# Designing a nanobody against a Synergistales DUF1659 protein

The target is a DUF1659 domain-containing protein from Synergistales: MASYIPVQSRLNIRVQVGTDAEGKPVLANLNIRDIDPAATAEAIASVTQAIGSLLAYPVVDTYKIDTDELDTAA

The starting nanobody, numbered sequentially rather than by an antibody scheme: QVQLQESGGGLVQPGGSLRLSCAASGDFKSIDLVGWYRQSPGKQRELVATIDGKGTILHVYSVKGRFTISRENAKNAWYLQMNSLKPEDTGVYYCHAVTYSGRNSWGQGTQVTVSS

This is the structural model for those sequences.
Amino acid sequence: MASYIPVQSRLNIRVQVGTDAEGKPVLANLNIRDIDPAATAEAIASVTQAIGSLLAYPVVDTYKIDTDELDTAA
Amino acid sequence: QVQLQESGGGLVQPGGSLRLSCAASGDFKSIDLVGWYRQSPGKQRELVATIDGKGTILHVYSVKGRFTISRENAKNAWYLQMNSLKPEDTGVYYCHAVTYSGRNSWGQGTQVTVSS
Repeated sequence: MASYIPVQSRLNIRVQVGTDAEGKPVLANLNIRDIDPAATAEAIASVTQAIGSLLAYPVVDTYKIDTDELDTAA
Repeated sequence: QVQLQESGGGLVQPGGSLRLSCAASGDFKSIDLVGWYRQSPGKQRELVATIDGKGTILHVYSVKGRFTISRENAKNAWYLQMNSLKPEDTGVYYCHAVTYSGRNSWGQGTQVTVSS
């Protein structure tokens, strides 16, 4: 039977750094490596708040990006 | 205004332990969220752990199970217990606080050196 084995996780936090000529937001990405794959959404929200307070720019959204290995043991 | 002062750094051998302290003064009751960050020579400051006013904790994966962030409300202090220290844990450790209104403060940092 197959399963996923967590390998690594990171956060991608997007912040608005400006506005383009058409009035659309210009975004920048901040990546936080070394995230616990088992971290709860509540913990990620707290980390996003902490990081957002360090940035000169407002946080737009945050993604938790997980890499899993497919285990197809026979 | 919130002022933060770190202490507890030092030189230890691999496998050793240290406990870092972050003491708050000033408007410390407005603090919601505290984090520990570290900076190795030639690298950017990186997140280690956070704890918020509800007690929600995150440790980054490389320190999970070895480091523990905690809070002591009676002393207006936060701690980072560091066990099973490795040479890659070497760096300056900074305490960072965010208030409920979104203002933030840094401490001055405390040096941790792990070498044989």

Nothing here is measured at the bench; all structures and effects on binding are computed predictions.

(1) T56K/H96N is predicted to render the binder far less potent. In the parent sequence, CDR2 residue T56 rests against the target's E42 and A43, while H96 in CDR3 lies against the target's L54. Lysine might seem a good partner for E42, but the mutant has no reliable placement on the target. Both a long side chain at 56 and the loss of the ring at 96 could contribute.

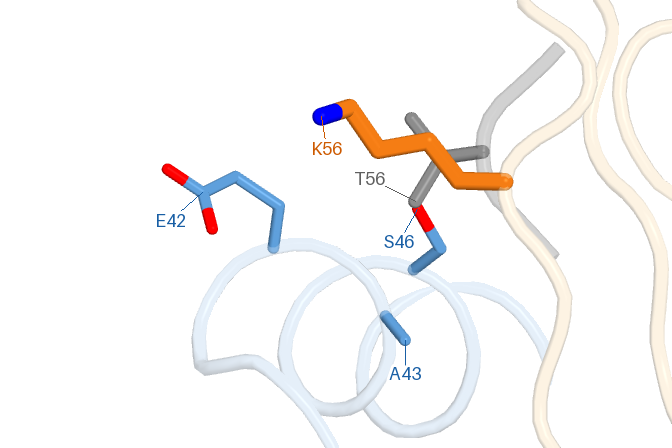
T56K near target E42, A43 and S46, with the old side chain gray, the new one orange and target residues blue. Dashes in these pictures mark polar contacts in a single prediction; the discussion ignores those that don't recur across predictions.

(2) With D32F/L58I, the binder is expected to hold the target much less firmly. The binder's D32, in CDR1, hydrogen-bonds to target Q49, which a phenylalanine side chain cannot do. Its L58, in CDR2, sits on target A43 and V47, where isoleucine's earlier branch may fit differently. The mutant's position is too uncertain to tell which matters.

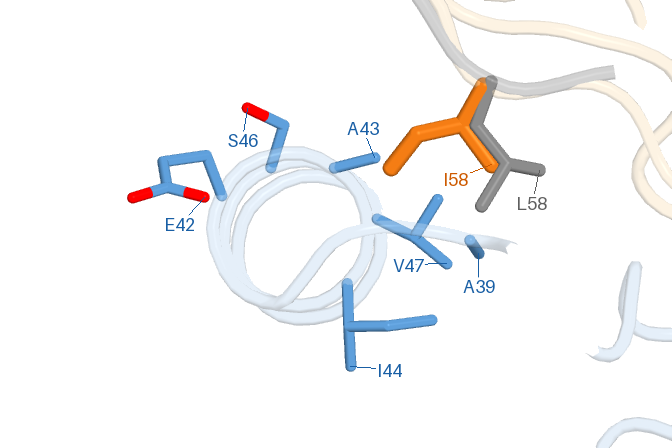
L58I overlaid on the parent's pose, near target A43 and V47.

(3) Modelled binding suffers badly with T50H/D52N/I57W/L58N. Among these CDR2 residues, T50 and I57 only graze target V47 and A43, respectively, while D52 hydrogen-bonds to target S46. No convincing complex emerges. Added bulk, a lost charge and a polar amide in place of the hydrophobic L58 are all plausible causes.

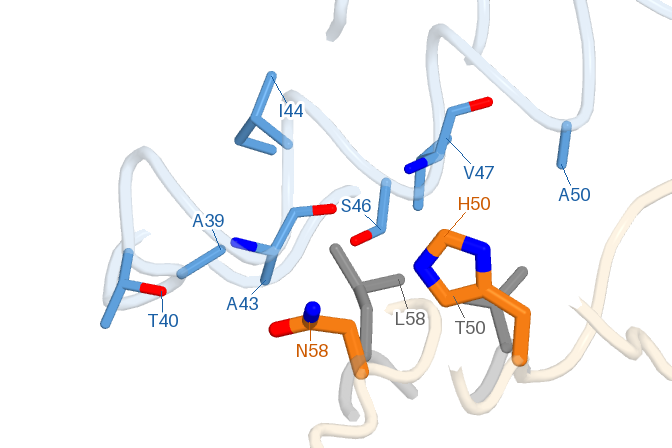
L58N and T50H overlaid on the parent's pose, near target A43, V47 and A50.

(4) Computationally, the binder carrying T50V/T56R compares very unfavorably with the parent sequence. Valine swaps the hydroxyl of binder T50 for a methyl, seemingly a fair match for target V47, and arginine offers a positive charge near target E42. Yet the mutant finds no dependable binding position, so neither pairing can be confirmed.

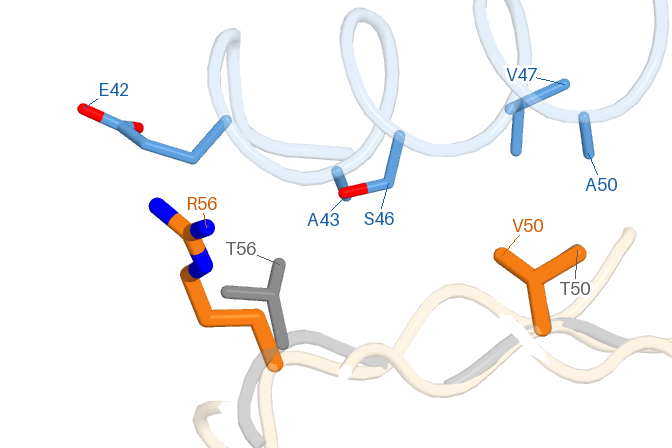
T56R and T50V overlaid on the parent's pose, near target E42, A43 and V47.

(5) T56R/G102S makes the binder less potent in the prediction. This time the contacts can be read: binder R56 leans on target E42 without forming a salt bridge, and it gives up threonine's contact with A43. In CDR3, S102 brushes target Q49 and S53, where glycine brushed only S53. The lost A43 contact may explain the decline, though the two replacements are not tested separately.

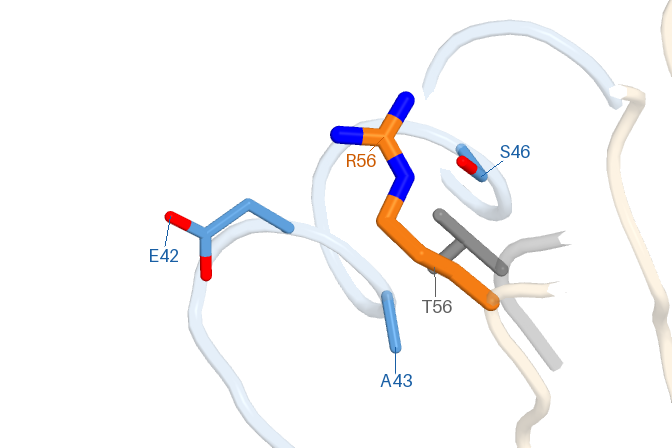
T56R beside target E42, A43 and S46.

(6) With D52H/T56Y, the predicted grip on the target is far weaker. Two small CDR2 side chains become rings, one at the hydrogen bond to target S46 and the other against target E42 and A43. The mutant cannot be placed with confidence, perhaps because this face of the target's helix leaves little room for them.

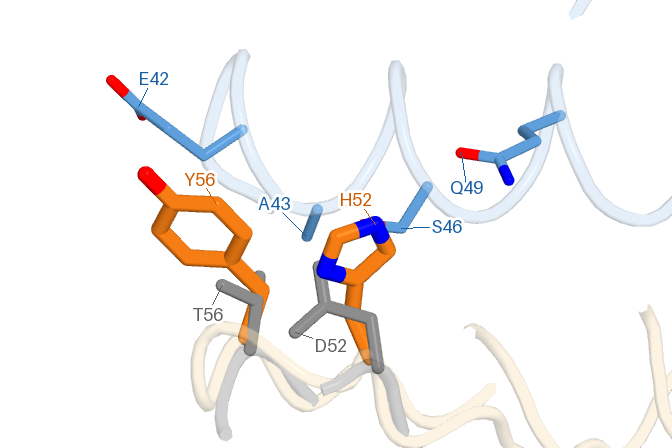
T56Y and D52H overlaid on the parent's pose, near target E42, A43 and S46.

(7) L33M/L58W sharply hurts computed binding. The binder's L33, in CDR1, nestles against target S46, Q49 and A50, and L58 covers target A43 and V47. Both replacements are hydrophobic, but methionine reaches farther and tryptophan is much bulkier. With no trustworthy complex to inspect, poor fit is only a reasonable guess.

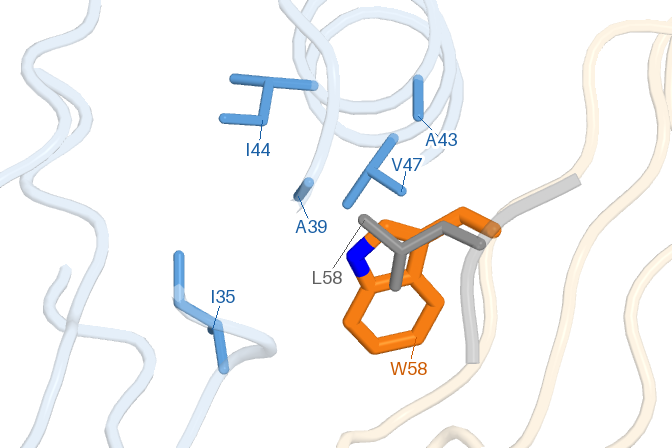
L58W near target I35, A43 and V47.

(8) In the model, the binder carrying I57F/N104R binds far less favorably than the parent sequence. Binder I57 hardly reaches target A43, but N104, in CDR3, lies against target S53 and hydrogen-bonds to its backbone. The much longer arginine may be unable to reproduce that close bond, although the mutant's placement is too doubtful to show this.

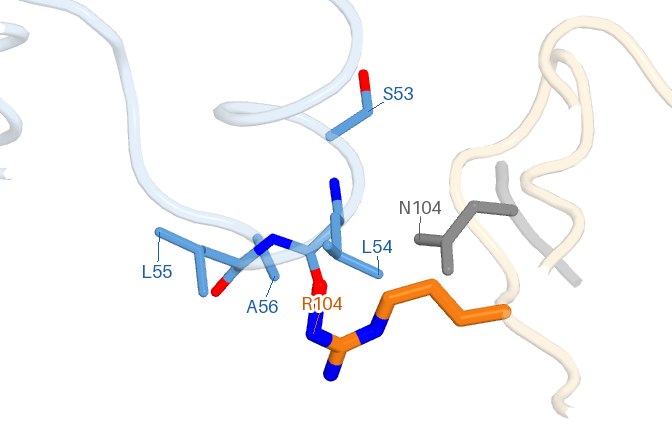
N104R near target S53 and L54.

(9) V98I/R103G is expected to leave the binder much less potent. In CDR3, V98 rests on target S53, and R103 has no lasting contact with the target. The mutant settles into no clear binding position, which the old contacts do little to explain. Isoleucine might crowd the site, or glycine might loosen the loop.

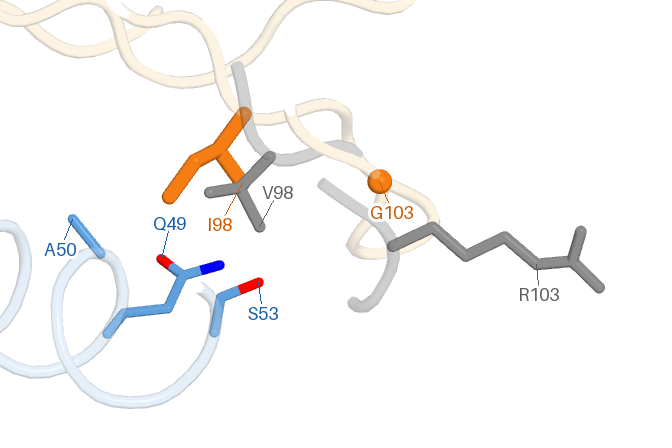
V98I and R103G, with target Q49, A50 and S53.

(10) With D32K/G102R, the binder is predicted to hold the target more firmly. Binder K32 loses aspartate's hydrogen bond and merely skims target Q49 and A50, while R102 presses on target S53, which glycine scarcely reached. Elsewhere, binder E46 gains a salt bridge to target R33, binder L47 moves from target V47 to I32, and binder V98 picks up target A50. Binder L33 and Y37 let go of target S46 and L54, respectively. The gain may come from this wider rearrangement or from added positive charge facing an acidic target. This mutant becomes the parent sequence.

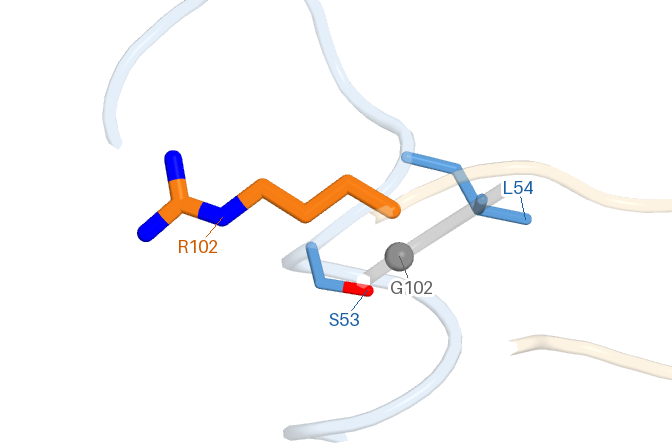
G102R near target S53 and L54, with the old binder overlaid on the new pose.

(11) Modelled binding drops steeply with T50A/N104T. In the new parent sequence, binder T50 sits against target V47, and N104 against target L54. Both replacements shorten the side chain's reach and may leave gaps beside these hydrophobic residues, but the mutant yields no credible complex in which to check.

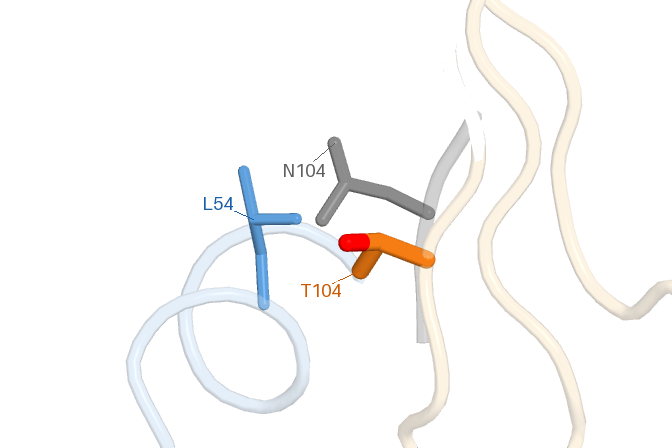
N104T beside target L54.

(12) Computationally, the D52T/H96V mutant binds much less favorably than the parent sequence. Binder D52 still hydrogen-bonds to target S46 in the parent, whereas H96 now only grazes target L54. The mutant's position is unresolved. Like asparagine and histidine before it, threonine lacks the carboxylate, which suggests that this group suits the serine hydroxyl.

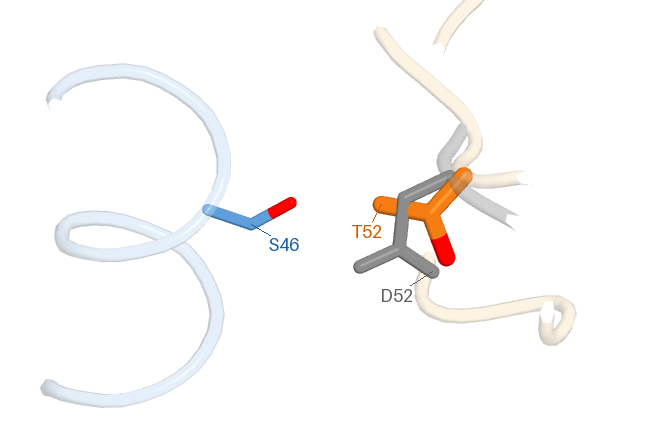
D52T overlaid on the parent's pose, beside target S46.

(13) T50D/L58D renders the binder far less potent by prediction. Binder T50 and L58 both contact target V47, and L58 also covers A43. No reliable complex forms in the model, probably because burying carboxylates against nonpolar side chains strips away their water and offers nothing in return.

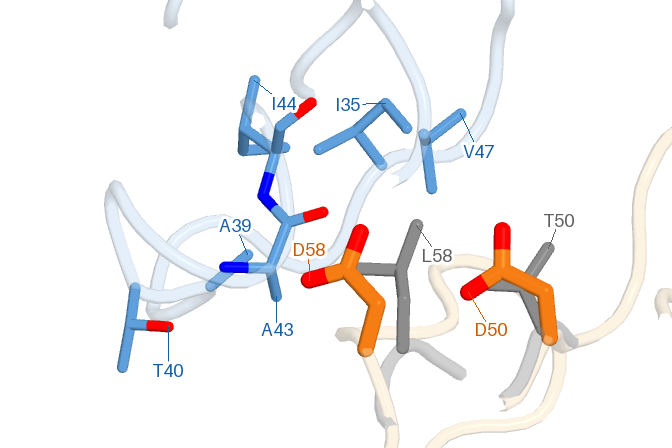
L58D and T50D overlaid on the parent's pose, near target A43, I44 and V47.

(14) With I57T/R102Y, the binder's expected hold on the target weakens greatly. Binder I57 has just a glancing contact with target A43, while R102 lies on target S53. Tyrosine replaces a flexible, charged side chain with a stiff, neutral one. That may be the larger disturbance, but the mutant's uncertain placement leaves the question open.

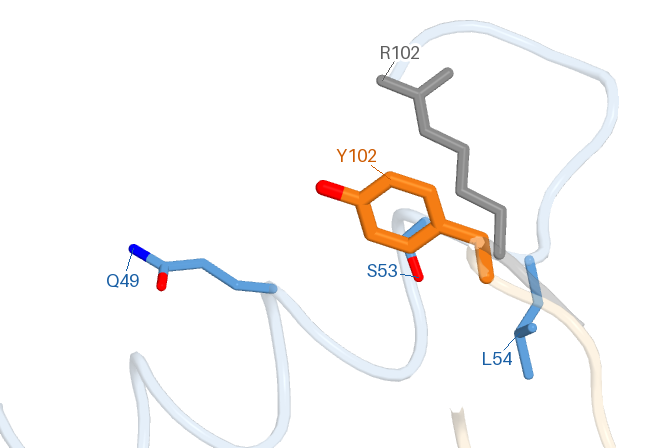
R102Y overlaid on the parent's pose, near target Q49, S53 and L54.

(15) L33V/G53S helps computed binding. Binder V33 keeps leucine's contact with target A50, and binder position 53, in CDR2, makes no persistent contact as glycine or serine. Binder K32 now packs against and hydrogen-bonds to target Q49, and binder Y37 meets target I51. The salt bridge to target R33 disappears, as do the contacts of binder L47 with target I32 and binder V98 with target L54. The smaller valine may let CDR1 settle closer, or serine may steady CDR2. Both replacements enter the parent sequence.

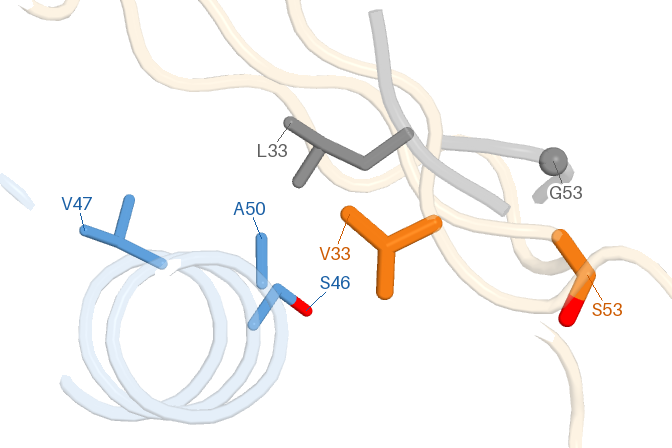
L33V and G53S, with target S46, V47 and A50.

(16) In the prediction, the binder carrying I57K/L58M/Y100S/R103L compares favorably with the parent sequence. Binder M58 covers target A43 and V47 as leucine did, and K57, like isoleucine, only brushes A43. Positions 100 and 103 in CDR3 have no stable target contact before or after. Binder K32 loses its packing and hydrogen bond with target Q49, and binder V98 leaves target A50. These contacts do not explain the gain, and no single replacement can claim it. All four are kept.

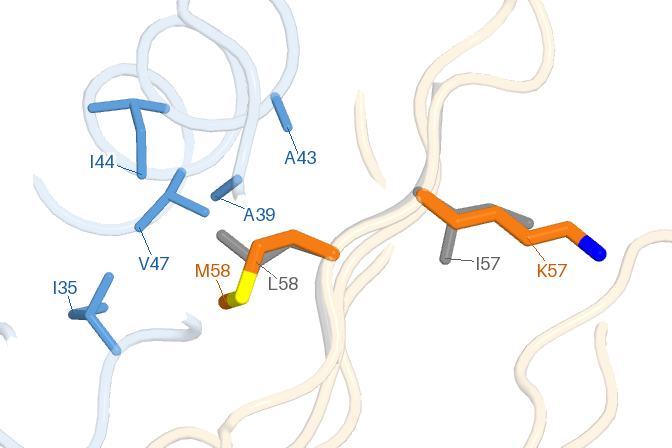
L58M and I57K near target A43, I44 and V47.

The best design overall is mutant 16, which carries D32K/L33V/G53S/I57K/L58M/Y100S/G102R/R103L. It has a confidently modelled interface and is predicted to bind far better than the starting nanobody.

Its sequence: QVQLQESGGGLVQPGGSLRLSCAASGDFKSIKVVGWYRQSPGKQRELVATIDSKGTKMHVYSVKGRFTISRENAKNAWYLQMNSLKPEDTGVYYCHAVTSSRLNSWGQGTQVTVSS

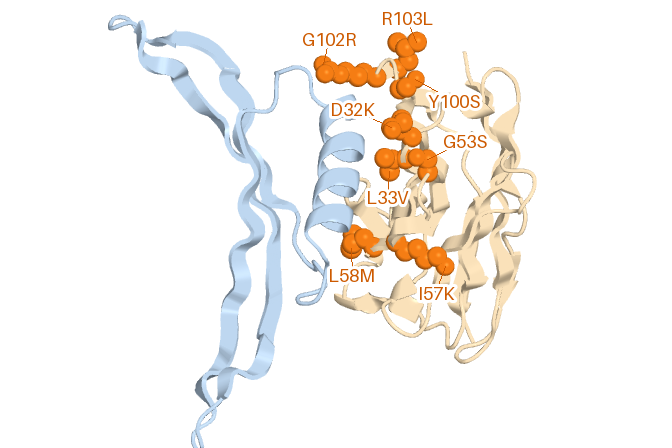
The final complex, with the target pale blue, the binder pale orange and side chains that differ from the start as orange spheres.

For this target, the predictions favor a binder that covers the helical surface from E42 to L54 with closely fitting side chains. That means a compact hydrophobic residue at binder 33 against target S46, Q49 and A50, and methionine or leucine at 58 over target A43 and V47, joined on V47 by binder L47 and T50. Further along, binder Y37 meets target I51, H96 and W106 meet L54, and V98 meets S53.

The favored polar anchors are binder D52 for target S46 and binder N104 for the backbone of target S53, with a small threonine at 56 against target E42 and A43. The binder's framework holds a target loop: V60, Y61 and S62 engage D34, partly through backbone hydrogen bonds, and K64 forms a salt bridge with D36. These framework residues are never varied here. Positive residues at binder 32, 57 and 102 accompany predicted gains, though none is a main anchor in the final complex.

The predictions argue against replacing binder T50, D52, H96 or N104, against long or aromatic residues at 56, and against polar, charged or very bulky ones at 58. Because every mutant combines replacements, these are patterns across designs, and the effect of each replacement alone remains untested.